Biochemist: The target is non-specific lipid-transfer protein-like 1 from Syrphini, possibly just one domain of it.

Target sequence: MNSQVIIEKIMEKMQAVDPAERTIFVIYQFHFTKADGTPSKSFVFDLKDLKIYEGTTDKADGEVTIIDEDFYALVSKKMSLDEYIASGKAKMSGNVSDLKKLVEKYHI

Starting nanobody, numbered sequentially along the chain: QVQLVESGGGLVQAGGSLRLSCAASGFTFSDYAMAWYRQAPGKEREWVAAIFKDPSRKKYADSVKGRFTISRDNAKNTVYLQMNSLKPEDTAVYYCYVYVDREYWGQGTQVTVSA

Here is the predicted structure of the unmutated complex.
């Protein structure tokens, strides 16, 4: 499953959430790479306005770089986020304290 | 509060061995994967090894496979790194690591491998 299809499914999940139950209000910059570290696509997860779009922003609260083949397993919880991070496959910077909540709230 | 305290570093001749320990507190240790990183002078911090909640599941950087062994003792809230066949290239500060709600790092322990 490619990253665009996965993102569309996440956006459907986000649109279905009751606005009164929202708890995550950050902007995350995601960068995907191939397994060898070669850059692929980047996406902005705007959890303030509940939209995800391809590109970059200077307004991100945190940045996360992951391998594109692992994206589905992470967001579907087939792979544990903490184990993925512990295995050294993610790069992170800034405020990533909402990352675990994001996966728990909007997993597919 | 989450704390990670490394120990066991030192000076050793090439071909020698060291065992590093990381005492963890402030979180439910058995629920989380643990990792070791290292940082040589003038270089970026690099991932070395990880051990998962299932202690039989372990991962290693290619540069240390077959020489280093990661293990954990959940009763003692401690993760270990047994380092065998040490090379001068293994000289670095070694850091214990966990992601709970965010990244946590220990203070580091120096390992120096002389030729």
């Amino acid at each position: 499953m490619n990253s665009q299809v996965i993102i569309e499914k996440i956006m459907e999940k986000m649109q279905a959430v009751d606005p009164a139950e929202r708890t995550i209000f950050v902007i995350y910059q995601f960068h995907f790479t191939k397994a060898d570290g070669t850059p692929s696509k980047s996406f902005v997860f705007d959890l303030k306005d509940l939209k995800i779009y391809e590109g970059t922003t200077d307004k991100a609260d945190g940045e996360v770089t992951i391998i594109d083949e692992d994206f589905y397993a992470l967001v579907s919880k087939k792979m544990s986020l903490d184990e993925y991070i512990a295995s050294g496959k993610a790069k992170m910077s800034g405020n990533v304290s909402d990352l675990k909540k994001l996966v728990e709230k909007y997993h597919i | 509060q989450v704390q990670l305290v490394e120990s066991g570093g030192g000076l050793v001749q090439a071909g020698g061995s060291l065992r590093l320990s990381c005492a963890a507190s402030g979180f439910t240790f058995s629920d989380y994967a643990m990792a070791w990183y290292r940082q040589a002078p003038g270089k970026e911090r690099e991932w070395v090894a990880a051990i998962f909640k299932d202690p039989s599941r372990k991962k290693y950087a290619d540069s240390v496979k077959g020489r280093f062994t990661i293990s954990r003792d959940n009763a003692k809230n401690t993760v270990y790194l047994q380092m065998n066949s040490l090379k001068p290239e293994d000289t670095a500060v070694y850091y214990c690591y966990v992601y709970v709600d965010r990244e946590y790092w220990g203070q580091g322990t120096q390992v120096t491998v002389s030729a």

Structural biologist: All structures and binding effects here are model predictions, not experimental findings.

Biochemist: The first mutant combines A33R, A35F and A50D. What do these alanines touch?

Structural biologist: In the nanobody's CDR1, A33 lies against target E83 and A35 against target A86, which A50 in CDR2 also meets. The mutant scores far below the starting design, which stays. No reliable binding pose emerges. Larger side chains probably crowd this target helix, though no single mutation can be blamed.

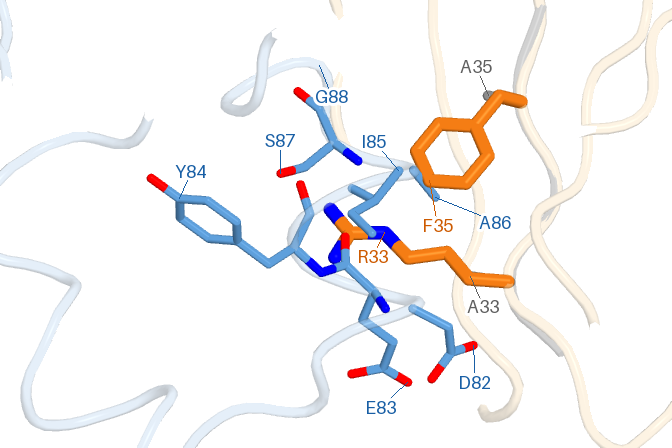
A33R and A35F, laid onto the earlier pose near target E83 and A86, with old side chains gray, new ones orange and target residues blue. Only one of the repeated predictions is pictured each time, with dashes for its possible hydrogen bonds; the text counts only contacts that most of the models share.

Biochemist: What about Y32S with K53R?

Structural biologist: Y32 in CDR1 grazes target D82 and K100, and K53 in CDR2 grazes target E83. The calculation favors this mutant, making it the best design so far. S32 has no lasting contact and R53 still only brushes E83, so the contacts don't explain the gain.

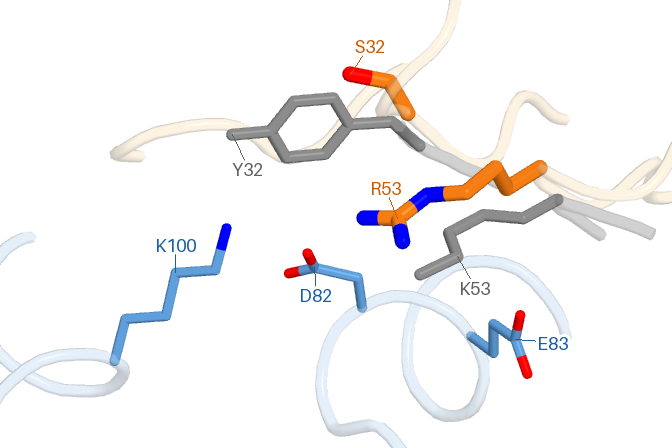
K53R and Y32S near target D82, E83 and K100.

Biochemist: And Y99S with E103I, in CDR3?

Structural biologist: Y99 rests on target I85, M92, V96 and K100 and hydrogen-bonds to the V96 backbone, while E103 lies against target M92. The pair is strongly disfavored and is dropped. The pose shifts: S99 hydrogen-bonds to target D82, I103 meets V96, and the framework gains polar contacts, including a salt bridge from E44 to target K91. These apparently cannot replace a ring covering a hydrophobic patch, although either mutation could be costly.

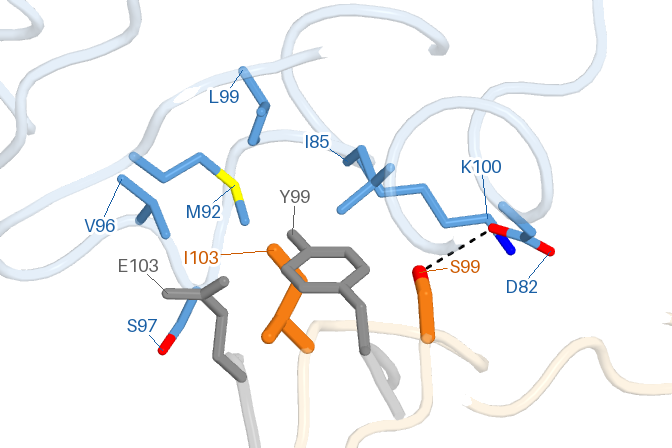
Y99S and E103I with target D82, I85, M92 and V96.

Biochemist: How do A35P, F52I and Y99I fare together?

Structural biologist: Beforehand, A35 lightly touches target A86, F52 in CDR2 leans on target E83, and Y99 covers its patch. This mutant scores far below the best design so far. The nanobody shifts, with P35 and I52 making only glancing contacts and I99 holding just target I85 and M92. Its Y97 and E103 also lose their partners. Removing two rings may spoil the fit, and proline could distort the strand.

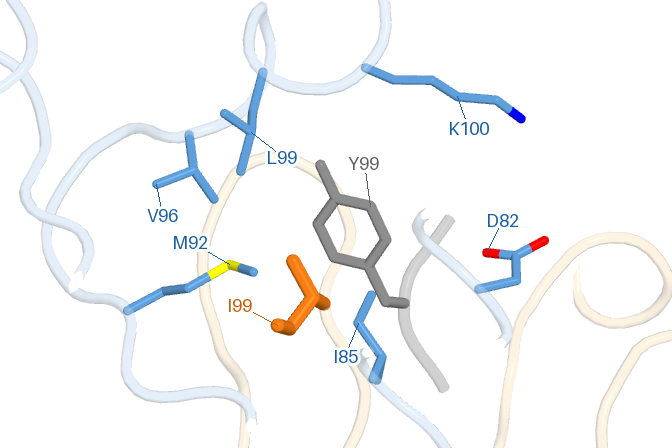
Y99I with target I85, M92, V96 and K100.

Biochemist: What does Y99K do alone?

Structural biologist: It replaces the ring spanning target I85, M92, V96 and K100. The calculation heavily disfavors it and finds no convincing pose. A flexible, positively charged chain probably suits neither the hydrophobic patch nor the nearby target lysine.

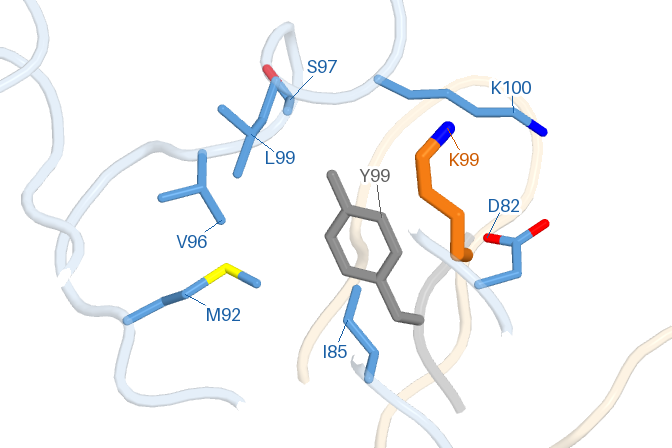
Y99K near target I85, M92, V96 and K100.

Biochemist: And E103A?

Structural biologist: E103 normally rests against target M92. With alanine, the design scores far below the best so far. A103 makes no steady contact, suggesting that this position needs the length to reach the methionine.

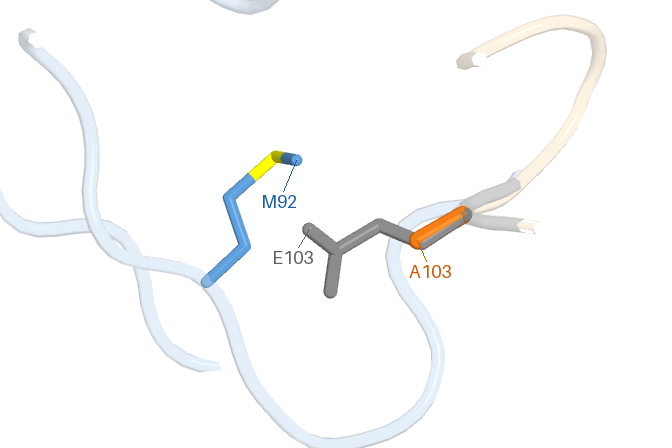
E103A beside target M92.

Biochemist: What happens with Y99F?

Structural biologist: This removes only the hydroxyl from the tyrosine that covers the patch and hydrogen-bonds to target V96. The mutant scores above the best design so far and takes its place. F99 loses that bond but keeps the same packing, and the backbone of nanobody V100 gains a hydrogen bond to target K100. The ring seems to be what matters, and may settle better without a polar tip.

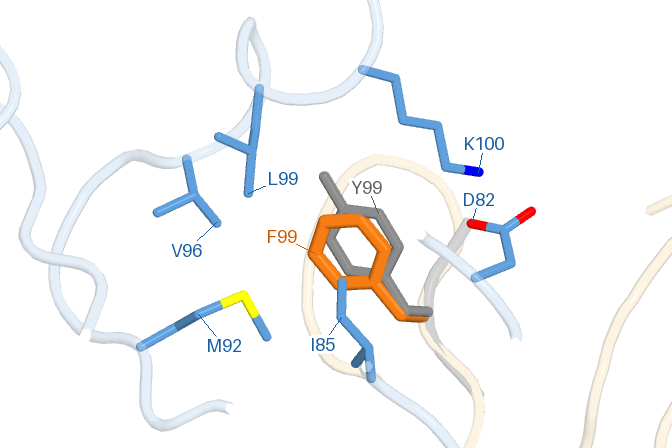
Y99F with target I85, M92, V96 and K100.

Biochemist: How about Y97L, F99L and R102F, all in CDR3?

Structural biologist: Y97 sits on target I85, F99 covers the patch, and R102 has no regular partner. The combination is strongly disfavored, so it is set aside. No dependable pose is found. Leucines are hydrophobic but may not reproduce the broad faces of two rings, and R102F's share is unknown.

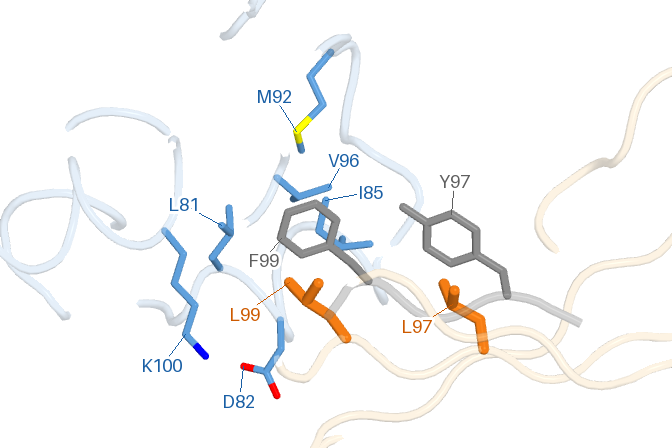
F99L and Y97L near target I85, M92 and V96.

Biochemist: What about R53K, D101E and R102T?

Structural biologist: R53 skims target E83, D101 skims target V96 and S97, and R102 holds nothing steadily. The calculation favors this mutant, and it becomes the best design so far. The restored K53 has no persistent contact, E101 brushes the same residues as before, and T102 just reaches V96. Such faint contacts don't account for the improvement or single out a mutation.

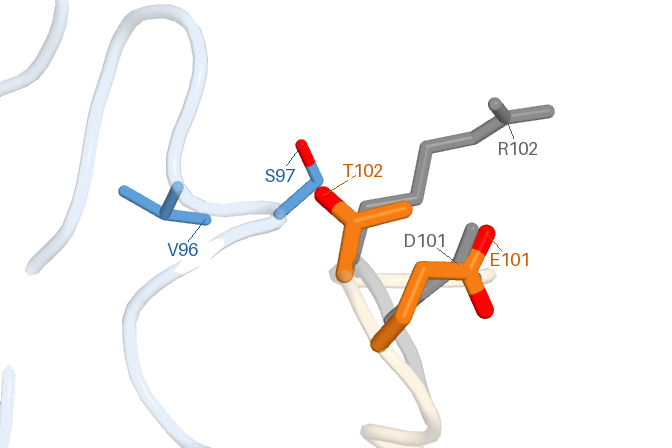
D101E and R102T near target V96 and S97.

Biochemist: And Y97F?

Structural biologist: Y97 lies against target I85. The mutant scores about level with the best design so far, so tyrosine stays. F97 makes the same contact, suggesting that the hydroxyl adds little.

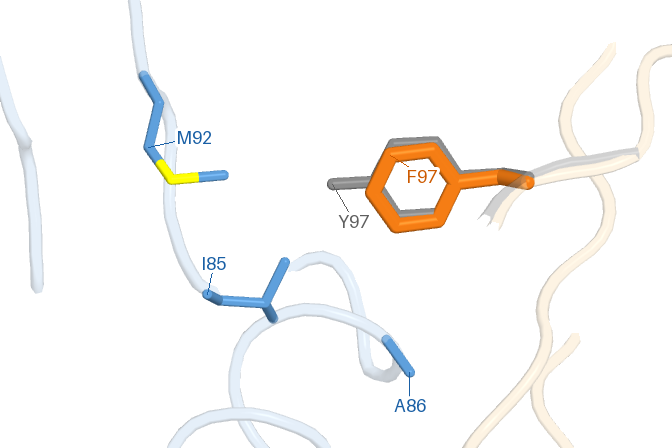
Y97F beside target I85, A86 and M92.

Biochemist: What does R57K do?

Structural biologist: R57, in CDR2, forms a salt bridge with target E83. The calculation has no real preference, and arginine is kept. K57 makes no steady contact, so the bridge appears to contribute little.

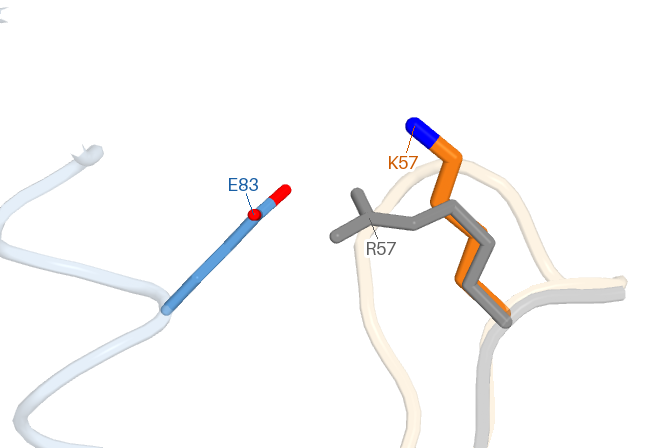
R57K near target E83.

Biochemist: How does F99W with V100E compare?

Structural biologist: F99 covers the patch, and nanobody V100 hydrogen-bonds through its backbone to target K100. This mutant scores below the best design so far. W99 reaches target L81, D82 and L99 but leaves V96, E100 loses the backbone bond, and nanobody A35 comes off target A86. The larger ring may upset the fit, though the glutamate could also be responsible.

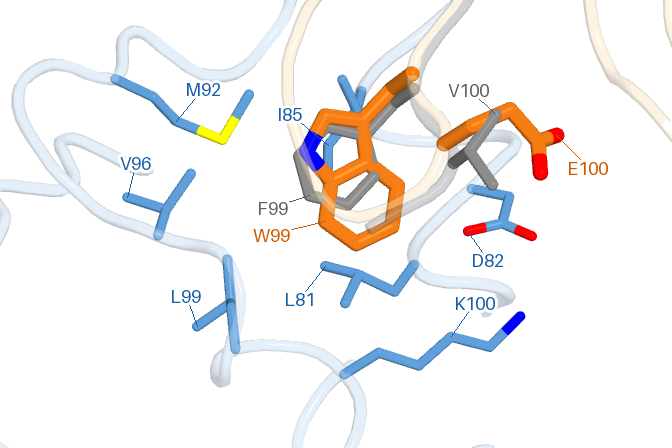
F99W and V100E with target L81, I85, M92, L99 and K100.

Biochemist: And E103T?

Structural biologist: Here again the glutamate starts against target M92. Threonine is disfavored by the calculation. It only grazes M92, and A35 loses target A86. Like alanine, it is probably too short.

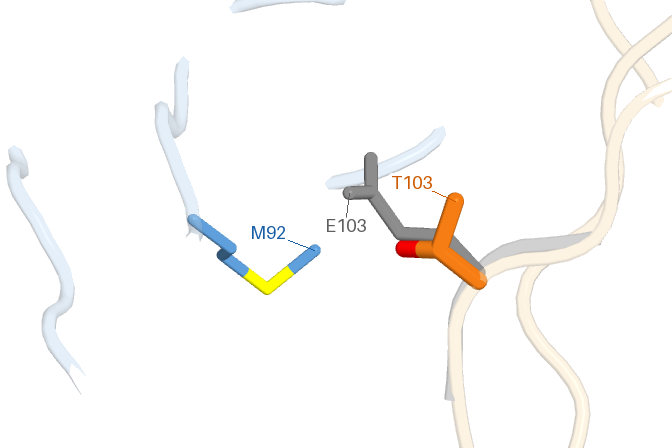
E103T beside target M92.

Biochemist: What about R57Y?

Structural biologist: That swaps the arginine paired with target E83 for a neutral ring. The result is essentially a tie, and R57 remains. Y57 finds no lasting partner, which again suggests that neither the bridge nor the charge is needed.

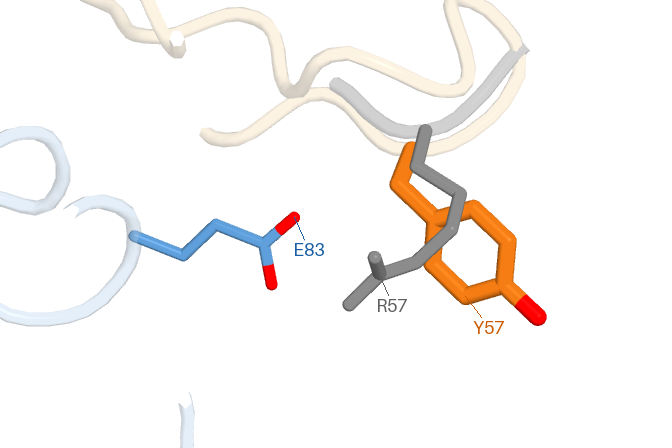
R57Y near target E83.

Biochemist: How do A50L and F52Y do?

Structural biologist: A50 sits against target A86, and F52 against target E83. Together the mutations score far below the best design so far. L50 touches A86 and target S87, and Y52 keeps E83. Elsewhere, nanobody A35 loses A86, R57 loses its bridge, and Y97 moves from target I85 to A86. Leucine may wedge the surfaces apart, but the added hydroxyl isn't ruled out.

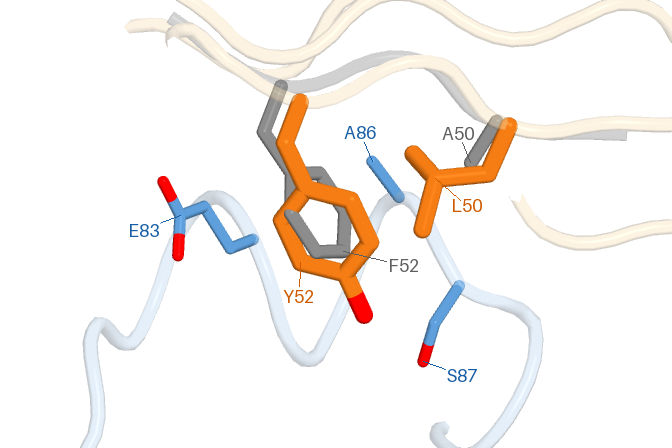
A50L and F52Y with target E83, A86 and S87.

Biochemist: And A50W by itself?

Structural biologist: It replaces the methyl group facing target A86 with a double ring. The calculation disfavors it by a wide margin, and no credible pose remains. There is probably too little room, consistent with the aspartate and leucine mutants here.

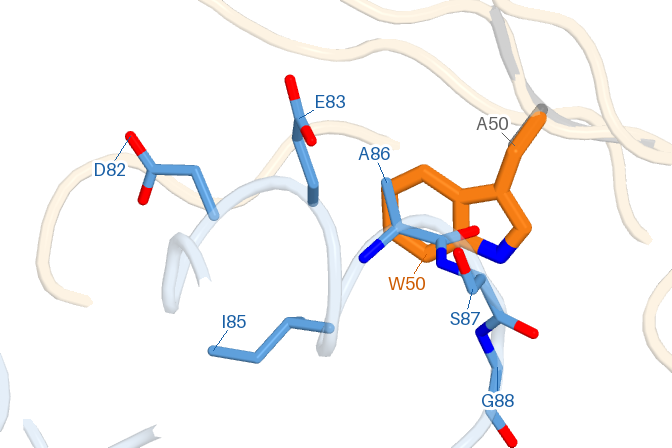
A50W laid onto the earlier pose near target A86 and S87.

Biochemist: What about F52I with F99W?

Structural biologist: F52 leans on target E83, and F99 on the hydrophobic patch. The pair scores far below the best design so far. I52 keeps E83 and W99 again spreads toward target L81, but nanobody A35, V100 and E103 all lose their contacts. Both tryptophan mutants thus lose the same A35 and backbone contacts, hinting that the ring is oversized, though F52I may add to the cost.

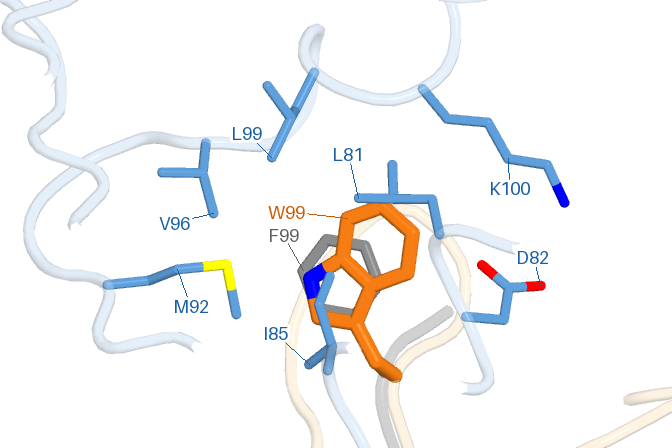
F99W with target L81, D82, I85, M92, L99 and K100.

Biochemist: And F99Q?

Structural biologist: Glutamine replaces the ring on target I85, M92, V96 and K100. It is strongly disfavored and yields no trustworthy pose. A polar amide is probably a poor cover for this largely nonpolar surface.

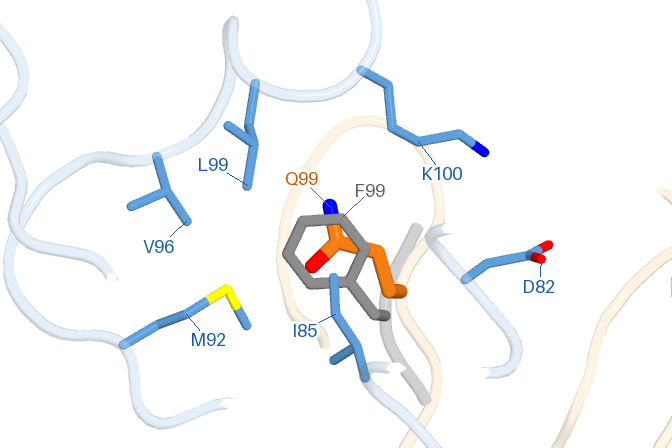
F99Q near target I85, M92, V96 and K100.

Biochemist: Which design is best overall?

Structural biologist: The one carrying Y32S, Y99F, D101E and R102T, with position 53 back to lysine. It scores far above the start, and its interface is predicted with confidence.

Final nanobody: QVQLVESGGGLVQAGGSLRLSCAASGFTFSDSAMAWYRQAPGKEREWVAAIFKDPSRKKYADSVKGRFTISRDNAKNTVYLQMNSLKPEDTAVYYCYVFVETEYWGQGTQVTVSA

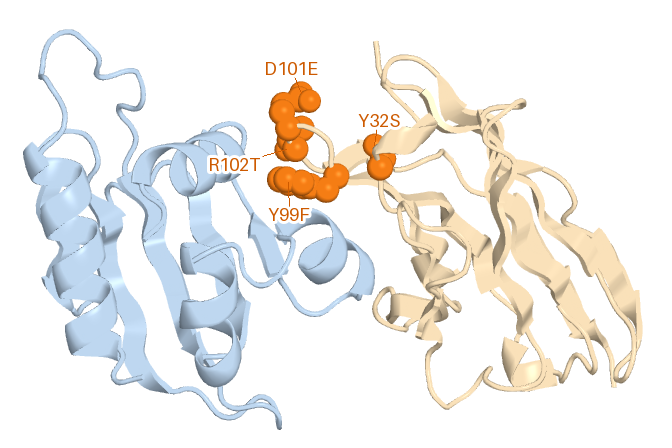
The whole final complex, with the target pale blue, the nanobody pale orange and side chains that differ from the start as orange spheres.

Biochemist: So what does this target want from a binder?

Structural biologist: The predictions favor a single aromatic ring at nanobody position 99, preferably phenylalanine, over target I85, M92, V96 and K100. Beside it, they favor tyrosine or phenylalanine at 97 against target I85, and a side chain with glutamate's reach at 103 against target M92. The backbone of nanobody V100 adds a hydrogen bond to target K100.

Around target A86, they favor staying small: alanine at nanobody position 50, and probably at 35. Framework W47, never varied, hydrogen-bonds to the A86 backbone and rests on target S87 and G88. Nanobody F52 lies on target E83, though it was never changed alone, while the salt bridge from R57 appears optional. The calculation argues against bulk at 50, short side chains at 103, and charged or polar replacements for the ring at 99, and probably against tryptophan there too.